# A nanobody at the surface of a CheW-like domain

Our target was a bacterial CheW-like domain-containing protein, with this sequence: MMFLYVRVGNRDVALRLEDVEEVVKKKTLTPIPLSPPGFEGVMLLRGSPVPVYSLSSIMGEEKGEGKIVVVLKEKRGLLVDEVLGIKKGEPTPLSGSELASGTLGDTVVLDIEKIKRRIKW

Our binder was a nanobody of 114 residues, which began as: QVQLVETGGGLVQPGGSLRLSCTASGFLSDYLIRTWYRQAPGKQRELVAVILLRNNEKNYTDSVRGRFTISRDNTKNMVYLQMNSLKPEDTAVYYCNVRLRSSWGQGTQVTVSS

Computed backbone of the complex, before any changes:
């Protein structure tokens, strides 16, 4: 199974590649007043709106540069600080985590379904 | 809105080499990944090679590691796949992309046969 490794604050985390549609530079985000914590705004991508959420805020990490958007299959974006690599791996399952499904060595594999629940997608 | 054109495929004997080329046009945003996928008859499309533009990190599916090299020429908006030591199991239609899941071109046929 293939994974996208990203940096969020001072942590490296992994996403399943099958959940990712594309990886792009952050464009101008239009904020929405009274939006929930973690929502950064709406980015136009090829003329279509993409809501963007701060992965650092979701994870409770310090904000980094926040210059890259990982666009998911559901046309929502996760703001991350860097893209580190795409690597094959077999995660060790992790139960009871609010955001993760497993680990790849010391790297946590985030679960998009759990993230969706946290931010009430 | 990205138009992708793959070229360089053909018929080659086992052990031979081919160089595939990818031209992309109509870019409206900065995509940070370049990929090659392939699809053999009756099989699902699979990732073959990837390059991350920010750090030039490359990776390959295990069956091609050491034989294939992904590269790019950013000044000409070109992506390449150098394929050496070709095997019959490399026979497939090859696709390049700047996305991971959609916007496929027509691809280029690679056939490795005696």

We'll number residues sequentially along each chain, rather than by an antibody scheme. Every structure and outcome here was computed, not measured, and real binding may differ.

The site lay mostly on the target's strands. One stretch, from Leu17 to Lys25, mixed hydrophobic side chains with the acidic Glu21 and Glu22, and it met the binder's CDR1 and CDR3 loops. Another, from Glu82 to Lys88, met CDR2 and a little of the framework. In each round, edits were made to the best design so far, which we'll call the parent.

## CDR2 and CDR3

We began in CDR2 with R54I, which was likely a setback for binding. The binder's Arg54 had formed a salt bridge with the target's Glu82 and rested against its Ile68 and Lys67. Isoleucine, short and uncharged, only grazed Ile68. The edit removed a positive charge from beside Lys67, but that relief apparently did not pay for the lost bridge and packing. We kept the arginine.

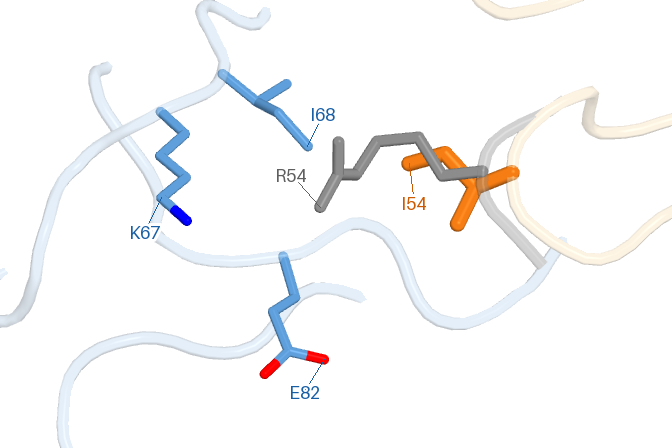
R54I beside the target's Lys67, Ile68 and Glu82, with the old side chain in gray, the new one in orange and target residues in blue. Here and below, any dashes link polar atoms that lie close in one sampled model; the text counts only contacts that most of the models share.

Round two paired R99Q with L100I in CDR3, and the predicted outcome was a large loss of binding. The binder's Arg99 had made salt bridges to the target's Glu21 and Glu22, whereas neutral glutamine simply lay against Glu22. Isoleucine at 100 kept leucine's contacts with the target's Leu17, Val20 and Glu21. The lost charge is the visible suspect, but isoleucine's different branching could also have mattered, and this round could not separate them. Neither edit went forward.

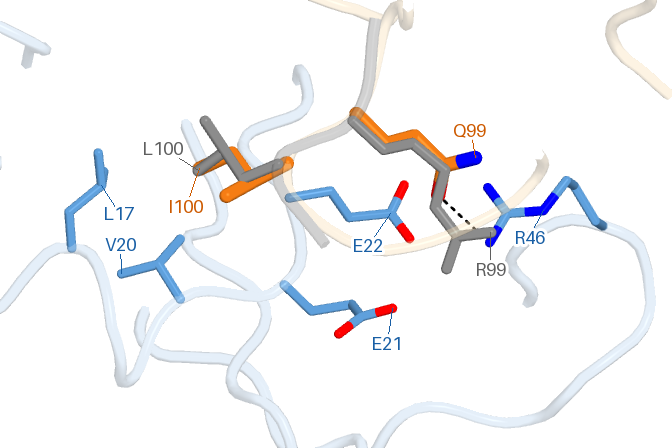
R99Q and L100I with the target's Leu17, Val20, Glu21, Glu22 and Arg46.

In the E57N variant, the binder's modelled hold on the target was stronger. Both the old and the new CDR2 residue only brushed the target's Leu84 and Gly85, although the binder's nearby Asn59 now settled against the target's Ile86. Perhaps a shorter, neutral amide was easier to accommodate beside this uncharged stretch than a carboxylate, which prefers to stay in water. This variant became the parent.

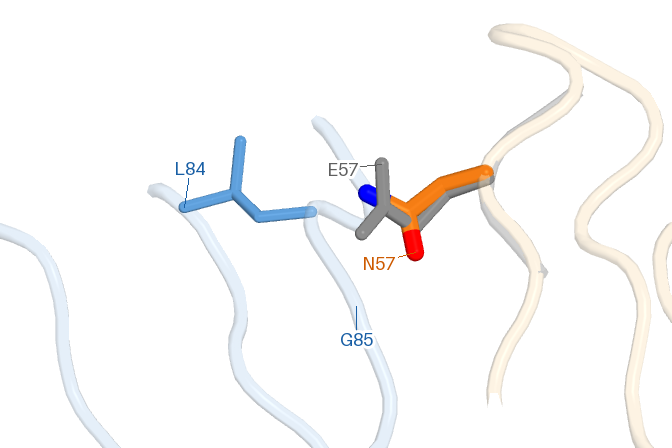
E57N next to the target's Leu84 and Gly85.

The binder was next altered by L100R in CDR3, and its predicted grip was greatly loosened. Leucine had nestled against the target's Leu17, Val20 and Glu21. Arginine kept the backbone hydrogen bond to Glu21 and added a bond to Leu17's backbone, but it lay along Leu17 and Glu18, leaving Val20. Some CDR1 and CDR2 contacts slipped too. A new hydrogen bond was seemingly poor compensation for putting a charge on a hydrophobic patch, and leucine stayed.

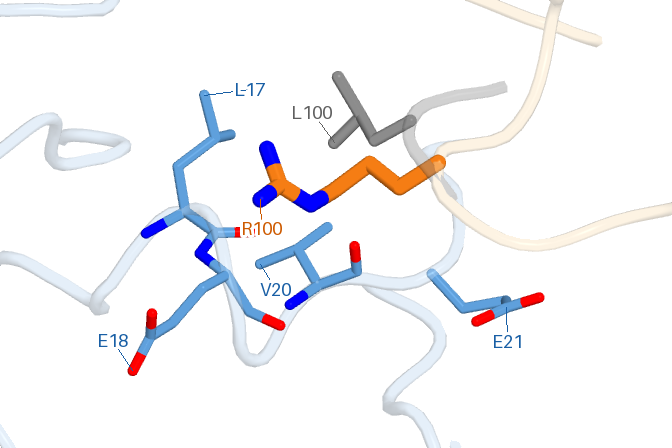
L100R among the target's Leu17, Glu18, Val20 and Glu21.

Let's talk about N59S, in CDR2. It made no real difference to predicted binding. Like asparagine, serine touched the target's Ile86 and hydrogen-bonded to its backbone, so one small polar side chain appeared able to stand in for another. With nothing gained, the parent kept Asn59.

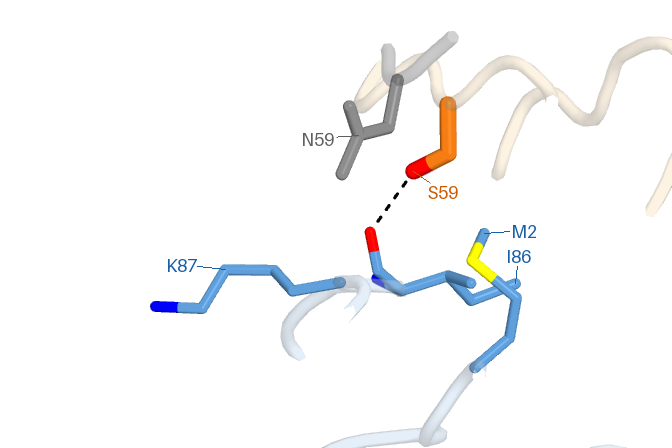
N59S with the target's Met2, Ile86 and Lys87.

R99Y, back in CDR3, was likely a step backward. Tyrosine leaned on the target's Glu22 and Arg46, and it spared the binder a positive charge near that arginine. But it gave up the salt bridges to Glu21 and Glu22. Both designs that neutralized position 99 had now fared worse, suggesting that attraction to the acidic pair outweighed repulsion from Arg46. The parent stood.

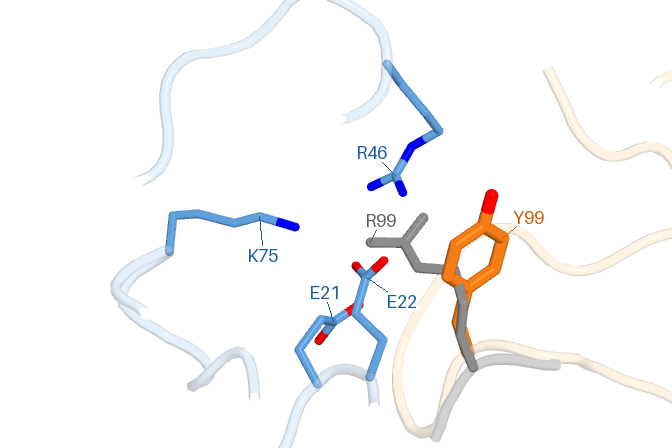
R99Y with the target's Glu21, Glu22, Arg46 and Lys75.

## CDR1 and CDR3 along the strand around target Val23

Round seven made the CDR1 edit I33Y, and its computed outcome was a large loss of binding. The binder's Ile33 had sat against the target's Val23, one aliphatic side chain on another. With tyrosine, the binder could not be placed reliably on the target, so we have no new contacts to examine. The ring may have been too bulky, but that is a guess. The edit was dropped.

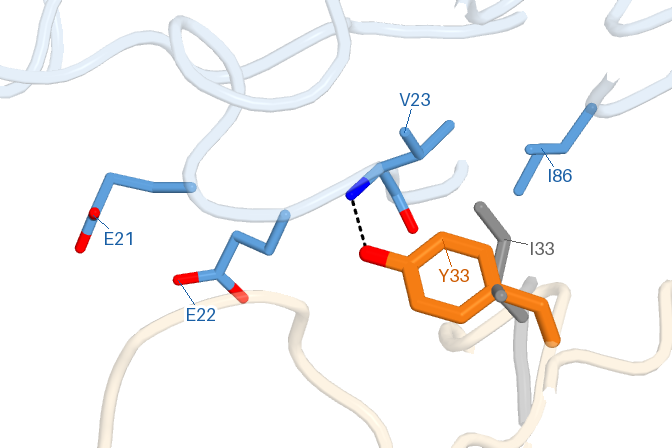
I33Y with the target's Glu21, Glu22, Val23 and Ile86.

In the variant carrying both R101F and S102K, the binder's expected hold was weaker. Arg101 in CDR3 had hydrogen-bonded to the target's backbone at Leu17, Glu18 and Val20. Phenylalanine still touched the target's Glu21 and Lys73, but its ring could not donate those bonds. Lysine at 102, meanwhile, lost serine's hydrogen bond to Glu21 and brought a positive charge near the target's Lys75. Either edit could have done the harm, and both were set aside.

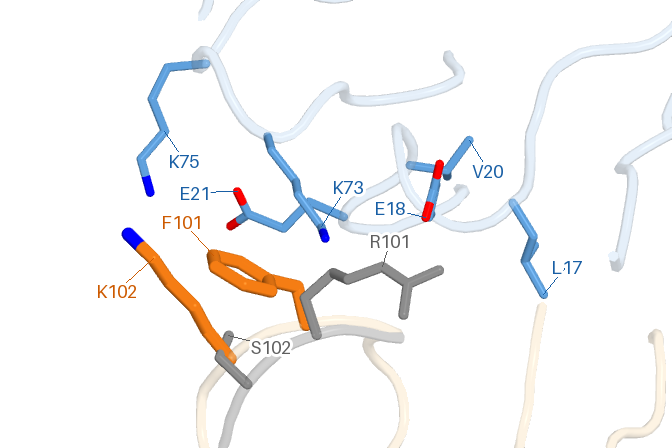
R101F and S102K with the target's Leu17, Glu18, Val20, Glu21, Lys73 and Lys75.

The binder was then altered by S102M alone, and its modelled grip was loosened. Methionine made only glancing contact with the target's Glu21, where serine's hydroxyl had supplied a hydrogen bond. No new charge complicated this comparison, so the missing bond is a plausible cause, and it may have contributed in the previous round too. We stayed with serine.

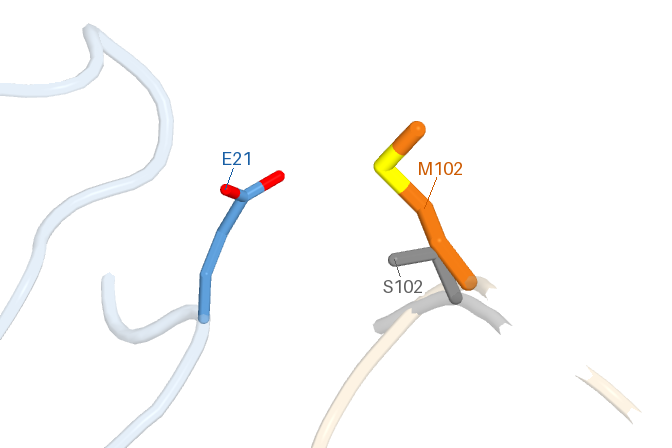
S102M beside the target's Glu21.

Now consider L32F, in CDR1. It hurt predicted binding. Phenylalanine kept leucine's backbone hydrogen bond to the target's Val23 and met the same neighbors: Val23, Val24, Lys25 and Ile68. The binder's Ser29 lost a backbone hydrogen bond to Lys25, but the contacts offer no clear explanation. A rigid, flat ring may simply have fitted less comfortably, and the parent retained leucine.

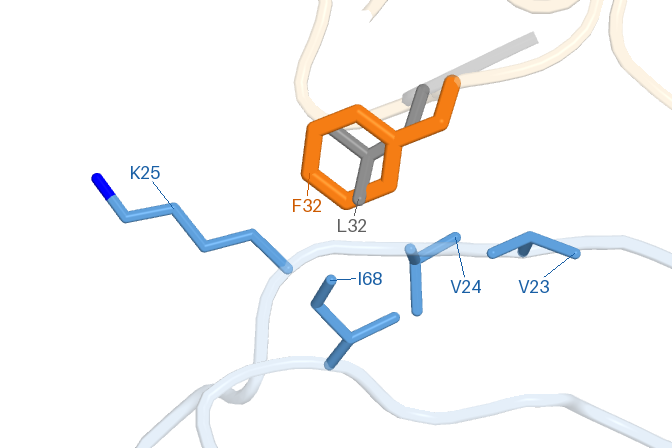
L32F among the target's Val23, Val24, Lys25 and Ile68.

L100Q, in CDR3, was likely a major setback. Glutamine preserved the backbone hydrogen bond with the target's Glu21 and still touched Val20, but it lost Leu17, and several CDR2 contacts shifted. Arginine had left one side of this hydrophobic patch, and glutamine left the other. Together they suggest a need for a nonpolar side chain that covers both, so Leu100 remained.

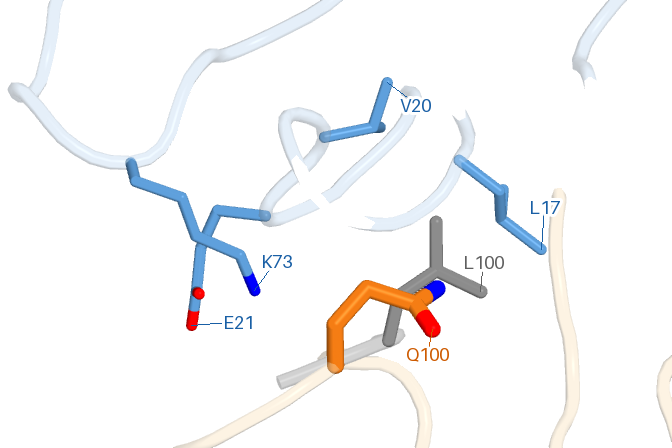
L100Q with the target's Leu17, Val20, Glu21 and Lys73.

For L32W, the predicted outcome was a large loss of binding. Tryptophan still reached the target's Lys25 and Ile68, but it lost leucine's packing with Val23 and Val24 and the backbone hydrogen bond to Val23. Notice that the penalty grew with size, from phenylalanine to tryptophan. That suggests limited room, with the larger ring prying CDR1 away from the strand. The parent was unchanged.

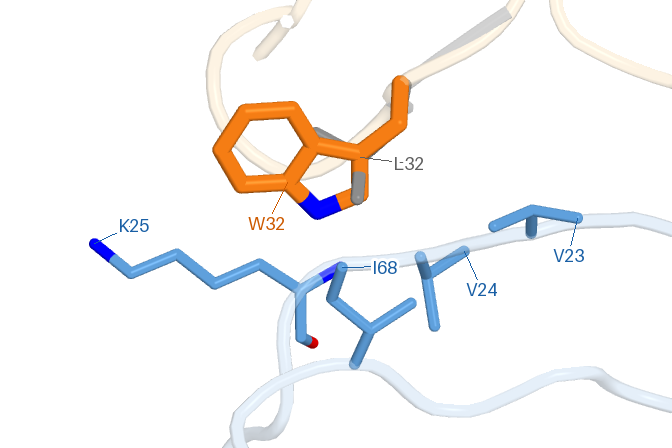
L32W among the target's Val23, Val24, Lys25 and Ile68.

## CDR1 and CDR2

In the variant combining I33M in CDR1 with N56G in CDR2, the binder's computed hold was stronger. Methionine lay against the target's Val23, as isoleucine had, and position 56 made no lasting contact before or after. Elsewhere, the binder's Leu47 and Leu52 picked up the target's Met2 and Leu4, respectively, while its Arg54 and Arg101 lost some packing and its Arg65 came near the like-charged target Lys88.

Flexible methionine might fit where tyrosine apparently could not, and glycine might have let CDR2 relax. We can't credit either edit alone. Both entered the new parent, alongside E57N.

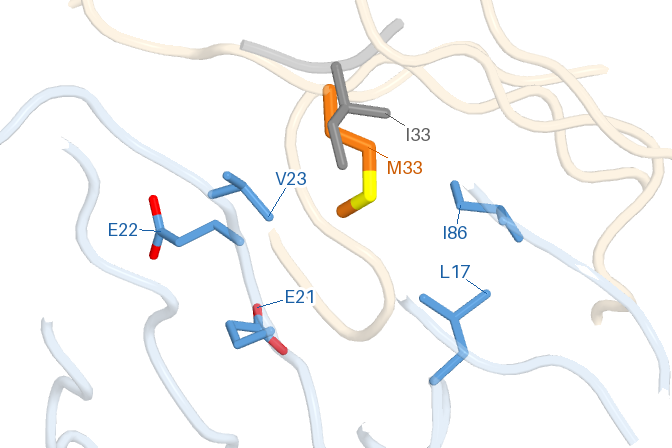
I33M with the target's Leu17, Glu21, Glu22, Val23 and Ile86.

The binder was altered next by L28A in CDR1, and its predicted grip was tightened. Neither leucine nor alanine made persistent contact with the target, so the contacts don't explain this result. Trimming the side chain may have affected the shape of the loop itself. Ala28 was carried forward in the parent.

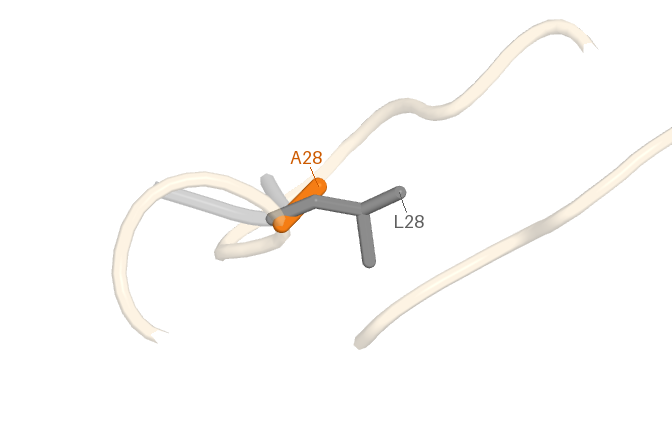
L28A, with no target residue near enough to be drawn.

Let's turn to its neighbor and the edit S29K. It left expected binding about where it was. Serine had made a backbone hydrogen bond to the target's Lys25, which the new lysine merely skimmed. That bond therefore looked dispensable, which also makes its loss a poor explanation for the earlier L32F result. The parent kept serine.

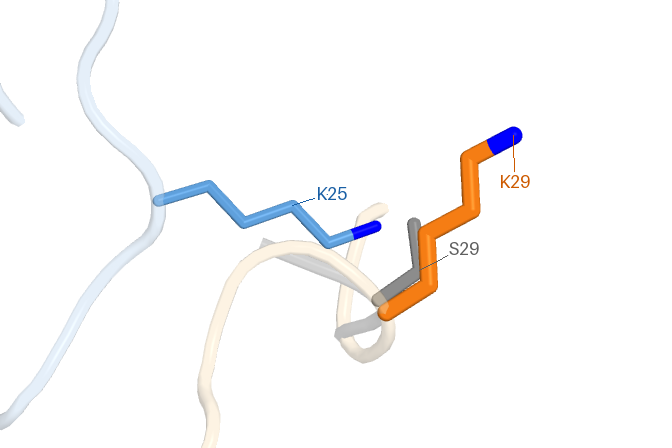
S29K beside the target's Lys25.

N59Y, in CDR2, was likely a wash. In this parent, Asn59 touched the target's Met2 and Ile86 and hydrogen-bonded to Ile86's backbone. Tyrosine kept the packing without the bond. Nearby, the binder's Asn55 and Asn57 gained hydrogen bonds to the target's backbone, while its Leu52 lost contact with the target's Leu4 and Ile86. Gains and losses may have cancelled, and the edit was not adopted.

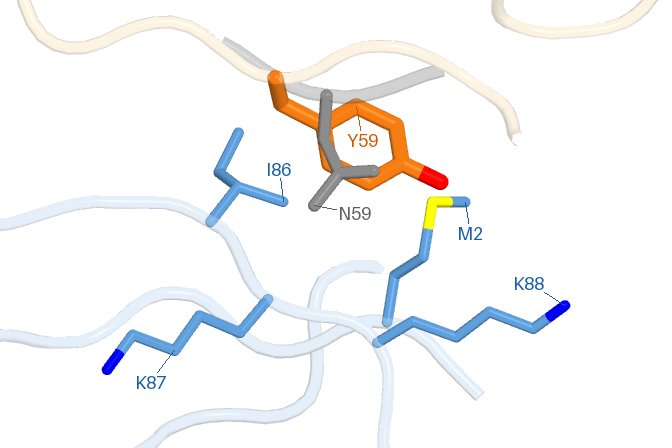
N59Y with the target's Met2, Ile86, Lys87 and Lys88.

The modelled outcome of D30Y, in CDR1, was no real change in binding. Aspartate had formed a salt bridge with the target's Lys27. Tyrosine gave that up but lay along both Lys25 and Lys27, and the backbone hydrogen bond with Lys25 survived. A ring against the lysines' long carbon chains may have been a fair trade for the charge pair. Asp30 stayed.

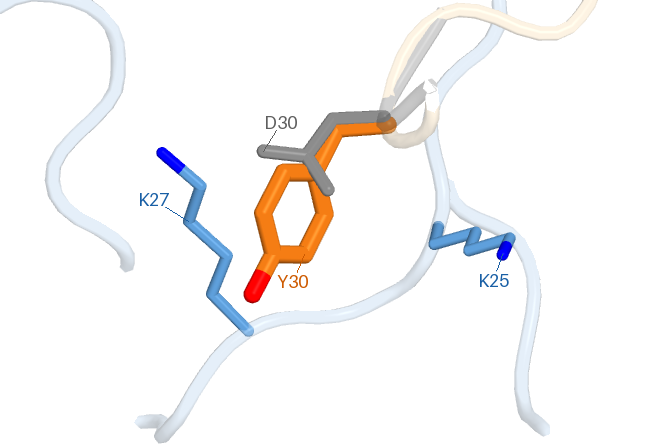
D30Y beside the target's Lys25 and Lys27.

## The whole interface

The best design overall carried L28A, I33M, N56G and E57N. It was predicted to bind far better than the starting nanobody, and its interface was modelled with confidence.

Its sequence was: QVQLVETGGGLVQPGGSLRLSCTASGFASDYLMRTWYRQAPGKQRELVAVILLRNGNKNYTDSVRGRFTISRDNTKNMVYLQMNSLKPEDTAVYYCNVRLRSSWGQGTQVTVSS

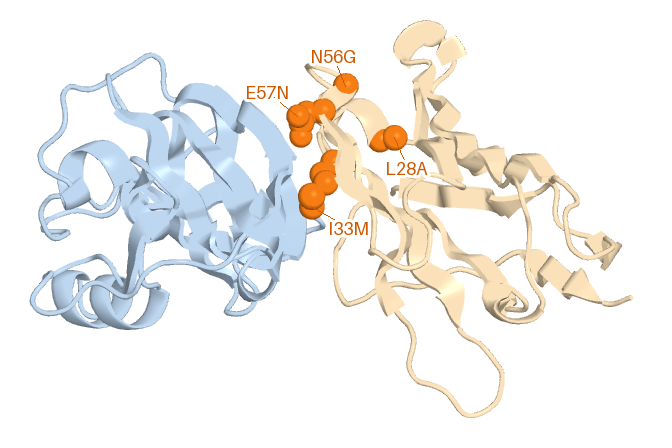
The final complex, with the target in pale blue, the binder in pale orange and the side chains that differ from the start as orange spheres.

So what did this target want from a binder? The predictions favored backbone pairing with its Glu21, Val23 and Lys25, supported by aliphatic side chains of moderate size. That meant leucine at binder position 100, covering the target's Leu17 and Val20, and leucine at 32 with isoleucine or methionine at 33, around its Val23. They disfavored polar or charged replacements at 100 and aromatic rings at 32 or 33.

Around the target's Glu21 and Glu22, they favored well-placed positive charges and hydrogen-bond donors: the binder's Arg99, Arg101 and Ser102. In the final model, Arg101 held the salt bridge to Glu21, while Arg99 lay against both glutamates. Arg101 was never edited alone, so its case rests largely on its contacts. Opposite the target's Glu82, the predictions preferred arginine to isoleucine at binder position 54.

Binder positions 29, 30 and 59 tolerated the replacements tried. The predicted gains came with small, neutral residues at the margins: alanine at 28, asparagine at 57, and glycine at 56 in company with Met33. On this surface, the predictions favored preserving the snug hydrophobic contacts and their polar neighbors, and adjusting the loops around them.